# Single substitutions in a minibinder against an OmpR/PhoB-type domain

The target was an OmpR/PhoB-type domain-containing protein from Streptomycetaceae.

Target sequence: MALRYPRLDALFSDHPAPARRPAPRPAPAPGLVVDTEQRTVTVEGRPVTMPYLEFELLAHLVGNPLRVHSRRQLMENVWGRPDSGDSRTVATHIARIRRKLGPGHREAIATVRQIGYKYDPRLARTA

Starting minibinder: NPSGYRPRYMVYRARRGAPPSEARPVDEEFIFERLRDARQLVRDLYWLYGSRPDEYYVIVRLERV

Folding the sequences together gives this model.
């Protein structure tokens, strides 16, 4: 660990202040607004209606960008239930969200094969 | 496509050896307008839930009535 050492520290943070600001999390793609206080979603200025669990799932993904969430993690964190294995509910809710986000924004919700889903704003294709 | 008609699709979950009438939509309220979106759901289902030997998914093209 220490042998890697000053140069490795420079790769991950400003050297003289190792507790300096972490790299900013990526912002949501331009044109997508998820307001967790009002529980509203706007895509390219247009309000989008989402039922409770679609909103919770979207807000969870967008609020934790680039992180890959397993099916089990999403069941526990969004549905508040253990993953029973017999429900396809995560995949169907992702499909519903993707449809409602529309072209350009649906691409930012990525499937990571055999692992789960992530929100990657770099994959959005916005106007 | 003829003006005014746009194909629609649903994804069904079925079991080999069961009557076709026992197949059920994966999501009873979700009708896809684009085949590629239905295919993406099928890929997600296989990728994240796996496939059982007696289970499969089928995309049904809905007929205009």
């Amino acid at each position: 660990m220490a042998l890697r050492y000053p140069r490795l520290d420079a790769l991950f943070s400003d050297h003289p202040a190792p507790a300096r600001r972490p790299a900013p999390r990526p912002a949501p793609a331009p044109g997508l607004v998820v307001d967790t206080e009002q529980r509203t979603v706007t895509v390219e200025g247009r309000p989008v209606t989402m039922p409770y669990l679609e909103f919770e799932l979207l807000a969870h993904l967008v609020g934790n960008p680039l992180r890959v969430h397993s099916r089990r993690q999403l069941m526990e964190n969004v549905w508040g239930r253990p993953d029973s294995g017999d429900s396809r509910t995560v995949a169907t809710h992702i499909a519903r969200i993707r449809r409602k986000l529309g072209p350009g924004h649906r691409e930012a919700i990525a499937t990571v094969r055999q692992i789960g889903y992530k929100y990657d704003p770099r994959l959005a294709r916005t106007a | 496509n003829p003006s005014g008609y746009r194909p629609r699709y649903m994804v069904y979950r079925a079991r080999r050896g069961a009557p076709p009438s026992e197949a059920r939509p994966v999501d009873e309220e979700f009708i896809f307008e684009r085949l590629r979106d239905a295919r993406q759901l099928v890929r997600d289902l296989y990728w994240l839930y796996g496939s059982r030997p007696d289970e499969y998914y089928v995309i049904v093209r809905l007929e205009r009535v």

All structures and binding effects were computed, not measured, and may be mistaken.

## L41S

The L41S variant was built from the template, the best design so far, and was predicted to be the weaker binder. L41, in the binder's helix, had packed against target A91. With serine, no reliable pose was obtained, suggesting that a small polar side chain could not replace this hydrophobic contact.

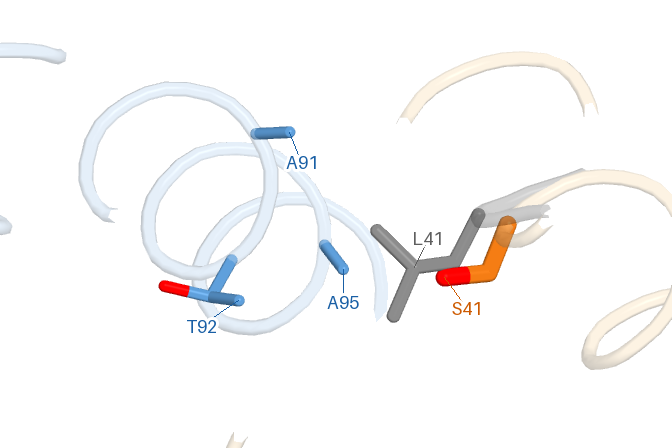
L41S overlaid on the template's pose near target A91, T92 and A95, with the old side chain gray, the new one orange and target residues blue. The close-ups each come from a single predicted structure, whose polar contacts are dashed; the text counts only contacts that most of the models share.

## E55W

Predicted binding under E55W was impaired. E55, on the binder's second strand, had formed a salt bridge with target R88. The variant could not be placed with confidence, so the lost charge and the added bulk both remained possible causes.

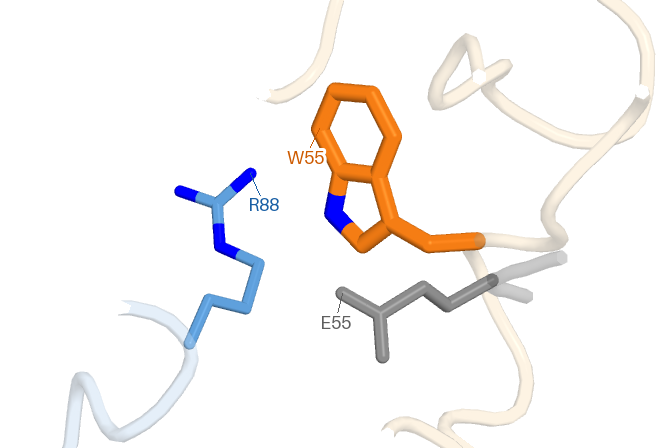
E55W beside target R88.

## D27N

According to the prediction, the D27N variant bound worse than the template. Binder loop residue D27 had rested against target T92 and formed a salt bridge with R96. No dependable pose emerged, but because asparagine is similar in size, the missing charge was the likely cause.

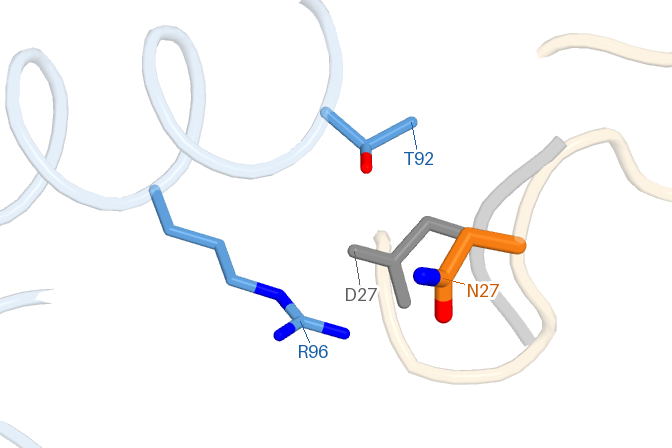
D27N near target T92 and R96.

## L48I

The L48I variant was predicted to be a stronger binder than the template and replaced it. Both helix residues packed against target T111, G116 and Y117 and made a backbone hydrogen bond to R71. Isoleucine gave up target Q114 and I115 but added packing against R71. Elsewhere, binder R52 gained a hydrogen bond to the target G85 backbone, while binder F32 left target A95. The branch nearer the backbone may have fitted this site better.

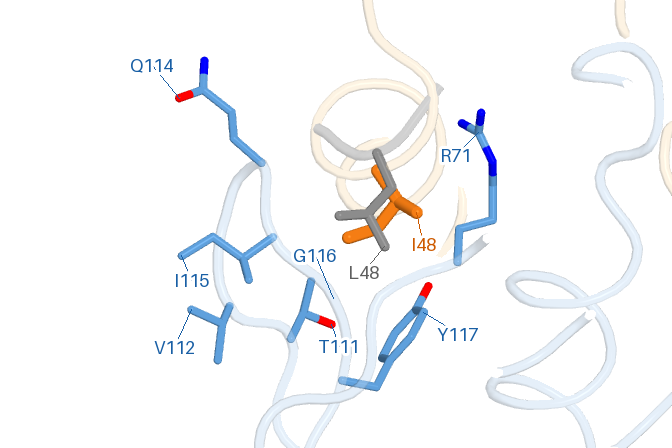
L48I among target R71, T111, Q114, I115, G116 and Y117.

## Q40E

Modelled binding under Q40E was greatly improved, and this variant became the template. Glutamate kept the helix position's packing against target R98 and added a salt bridge with R106. Binder R34 no longer lay near the like charge of R106, and binder L41 reached target A95, although two hydrogen bonds to the target backbone were lost. An acid between two arginines plausibly explained the gain.

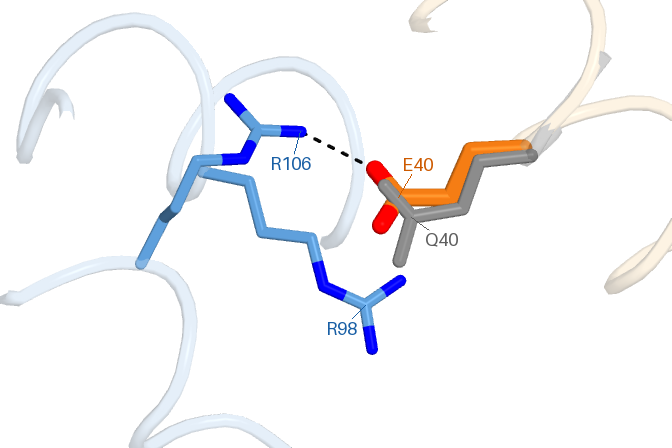
Q40E with target R98 and R106.

## F30D

The prediction had the F30D variant binding worse than the template, which was retained. The ring of binder loop residue F30 had lain against target A95, R96 and R99. Aspartate made only a salt bridge with R99, which apparently did not compensate for the broader contact.

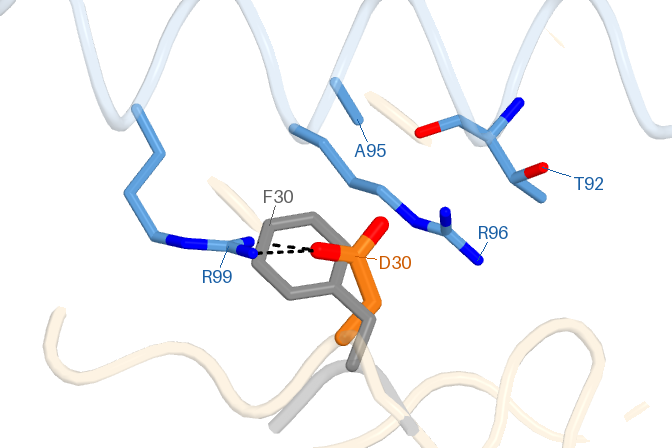
F30D near target A95, R96 and R99.

## D27Y

The D27Y variant was computed to be a much weaker binder than the template. Tyrosine still packed against target T92 and R96, but the salt bridges to R96 from both this position and binder E29 disappeared. Together with D27N, this suggested that position 27 needed its negative charge.

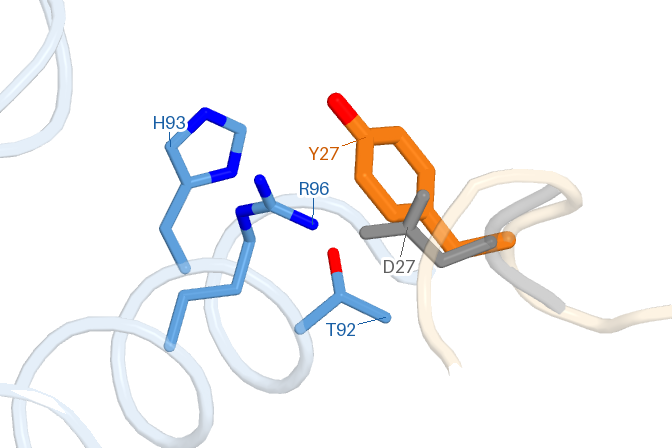
D27Y near target T92 and R96.

## R43Q

Binding under R43Q was predicted to be impaired. Binder helix residue R43 had hydrogen-bonded to target T111 while lying near the like charge of R98. Glutamine made no persistent contact, and binder V26 lost its packing against target R88. The hydrogen bond seemed to be worth more than relief from repulsion.

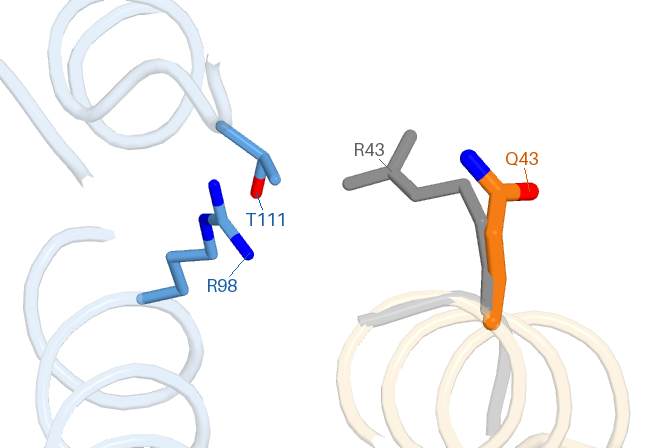
R43Q near target R98 and T111.

## Y49S

According to the prediction, the Y49S variant bound less well than the template. Y49, in the binder's helix, had packed against target R71, S87 and R88 and hydrogen-bonded to the V90 backbone. Serine retained packing against R88 and made a backbone hydrogen bond to R71, but was probably too short to reach V90. The salt bridge between binder E29 and target R96 was also lost.

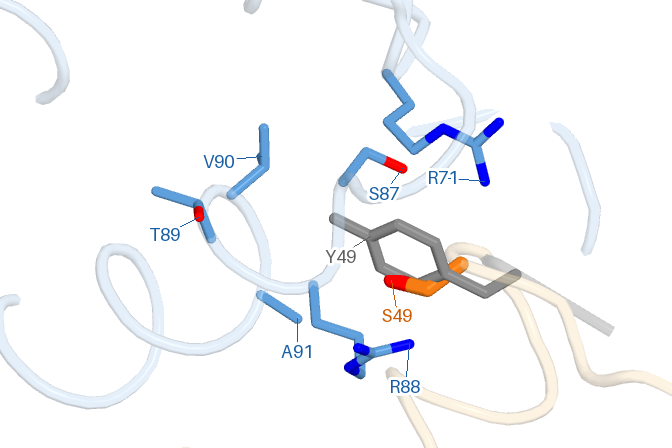
Y49S near target R71, S87, R88 and V90.

## Y49F

The Y49F variant was expected to be a far weaker binder than the template. Phenylalanine preserved the ring's packing and added target A91, but lacked the hydroxyl to bond with the V90 backbone. As with serine, binder R13 also lost a hydrogen bond to the target D86 backbone. The result pointed to the tyrosine hydroxyl, although the contacts did not explain why serine cost less.

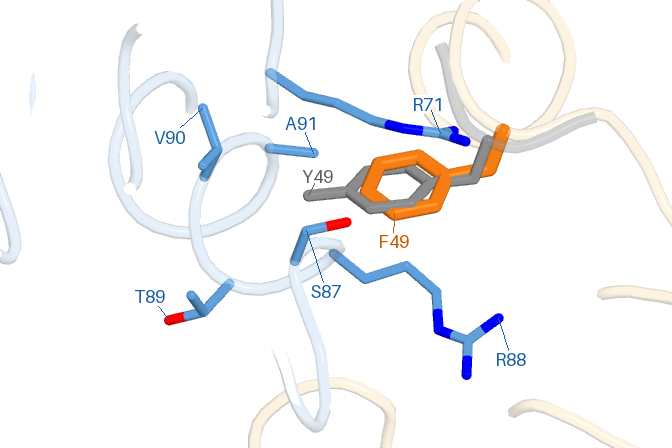
Y49F near target R71, S87, R88, V90 and A91.

## Y57S

Predicted binding under Y57S was essentially preserved, and the template was kept. Y57, on the binder's second strand, had hydrogen-bonded to target R88, whereas serine made no lasting contact. Binder E55 also lost its salt bridge to R88, and binder Y49 its bond to target V90. New bonds to R88 from binder D54 and Y56 may have compensated, suggesting that this arginine could change partners.

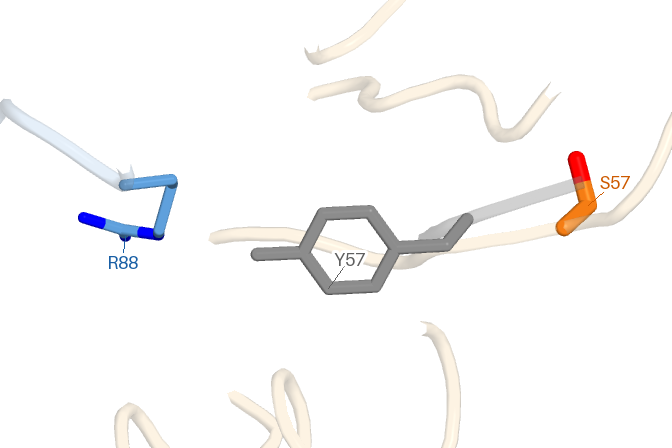
Y57S beside target R88.

## F30N

In the model, the F30N variant bound better than the template and succeeded it. Asparagine kept the loop against target A95 and formed hydrogen bonds to R99 and the backbone of T92 and R96. Binder E29 traded its salt bridge with target R96 for packing and a backbone hydrogen bond to R99, against which binder F32 now packed. Unlike aspartate, the amide can both donate and accept hydrogen bonds, which may explain the opposite outcomes.

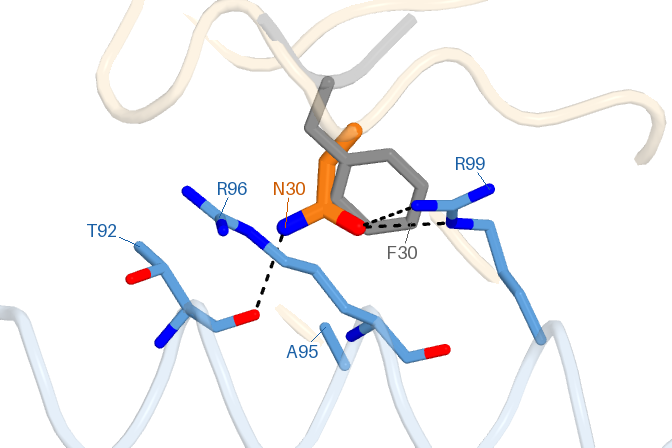
F30N among target T92, A95, R96 and R99.

## F32Y

The F32Y variant was predicted to be much the weaker binder relative to the template. Binder loop residue F32 had packed against target A95 and R99, but tyrosine only grazed A95. Binder N30 and L41 also lost A95, and N30 lost its bond to the target R96 backbone. The added hydroxyl appeared to unsettle this cluster, despite new salt bridges to target D86 and R96.

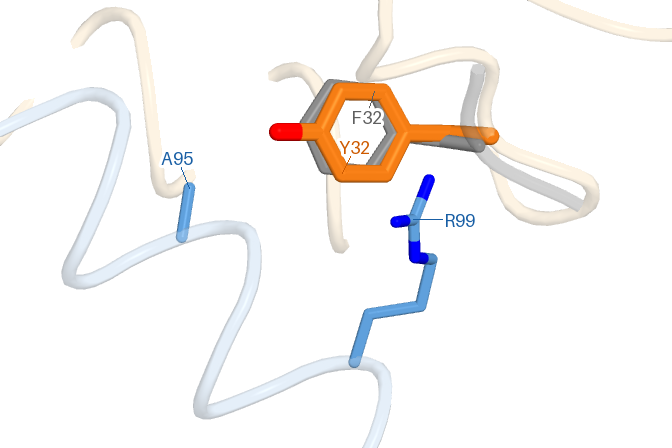
F32Y near target A95 and R99.

## D37W

Computed binding under D37W was about unchanged, so the substitution was not carried forward. At this binder helix position, tryptophan replaced a salt bridge with target R106 by packing against the same arginine. Binder E40 gained a salt bridge with target R98, which may have helped offset the lost charge.

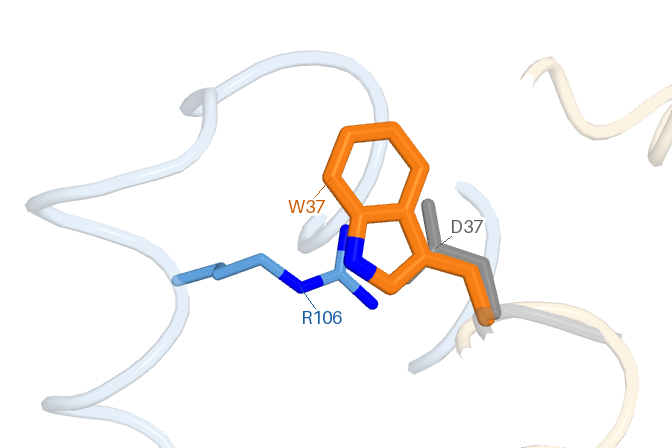
D37W beside target R106.

## E29I

According to the prediction, the E29I variant bound worse than the template. Like glutamate, isoleucine in this binder loop packed against target R96 and made a backbone hydrogen bond to R99, while binder V26 regained target R88. These contacts did not account for the decline.

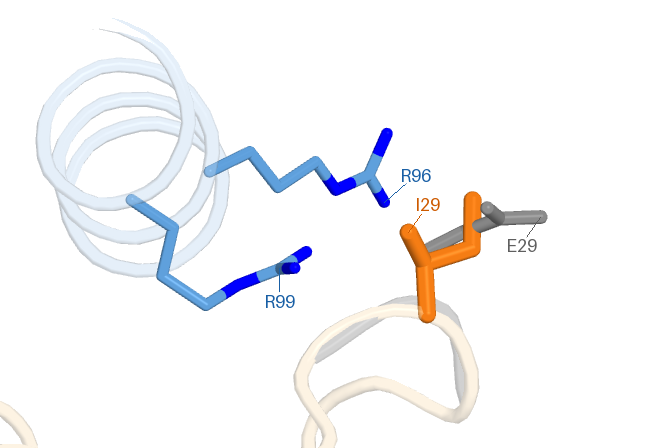
E29I near target R96 and R99.

## E29K

The E29K variant was predicted to be neither stronger nor weaker than the template, which stayed in place. Lysine kept the same packing and backbone bond despite bringing a positive charge near target R96. Given the isoleucine result, a long, flexible, polar side chain may have mattered more here than the sign of its charge.

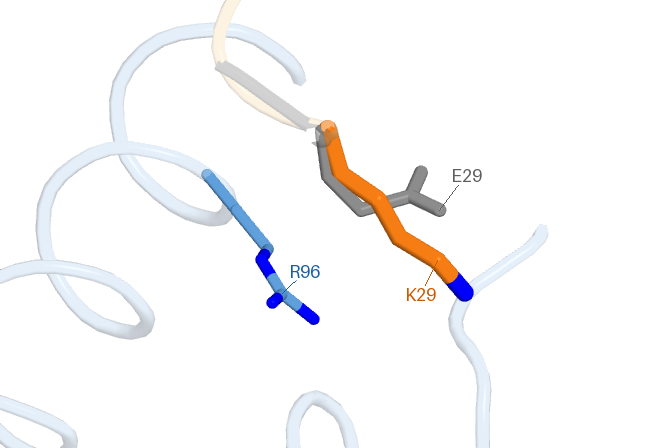
E29K beside target R96.

## Y49K

Modelled binding under Y49K was severely impaired, and the substitution was discarded. In this template, binder Y49 had packed against target R71, R88 and A91 and bonded to the V90 backbone. Lysine only brushed R71 and G85, and binder Y57 lost its hydrogen bond to target R88. Repulsion from the arginines may have contributed, but all three replacements lacked tyrosine's combination of ring and hydroxyl.

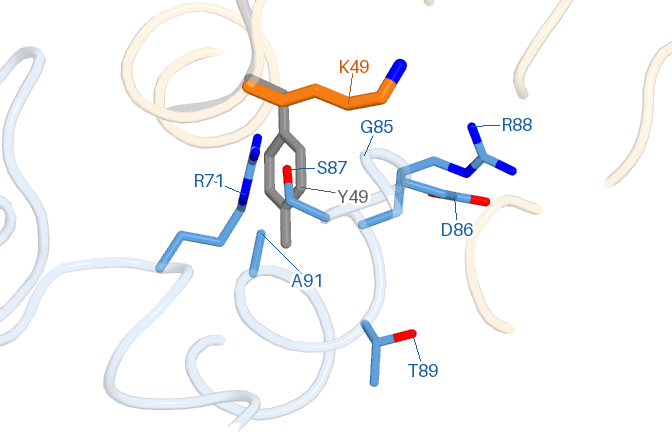
Y49K near target R71, G85, R88 and A91.

## Final design and interface preferences

The best design combined L48I, Q40E and F30N. It was predicted to bind far better than the starting design, with a confidently modelled interface.

Final sequence: NPSGYRPRYMVYRARRGAPPSEARPVDEENIFERLRDARELVRDLYWIYGSRPDEYYVIVRLERV

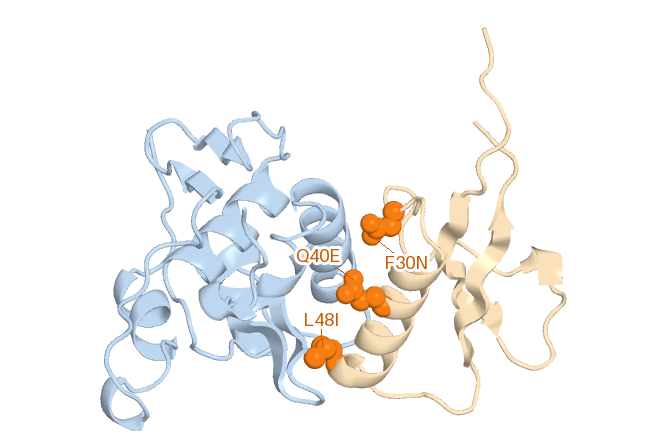
The final complex, with the target pale blue, the binder pale orange and the substituted side chains as orange spheres.

The predictions favored acids placed against particular target arginines: binder D27 at R96 and E40 at R106. Binder D44 paired with target R98 and hydrogen-bonded to T111 and Y117, while binder W47 lay against target T111 and R113, though neither was varied. Hydrophobic side chains were favored at binder L41 and F32, around target A91 and A95, and at I48, against target R71, T111, G116 and Y117. Well-placed hydrogen bonds were favored from binder N30 to the target T92 and R96 backbone, from R43 to target T111, and from Y49 to the target V90 backbone.

Binder positions 29, 37 and 57 tolerated lysine, tryptophan and serine, respectively. The predictions argued against replacing Y49, neutralizing D27, adding a hydroxyl to F32, or introducing serine at 41, glutamine at 43, isoleucine at 29 or tryptophan at 55. Despite the target's many arginines, they did not favor negative charge everywhere: at binder position 30, a neutral amide did better than the acid.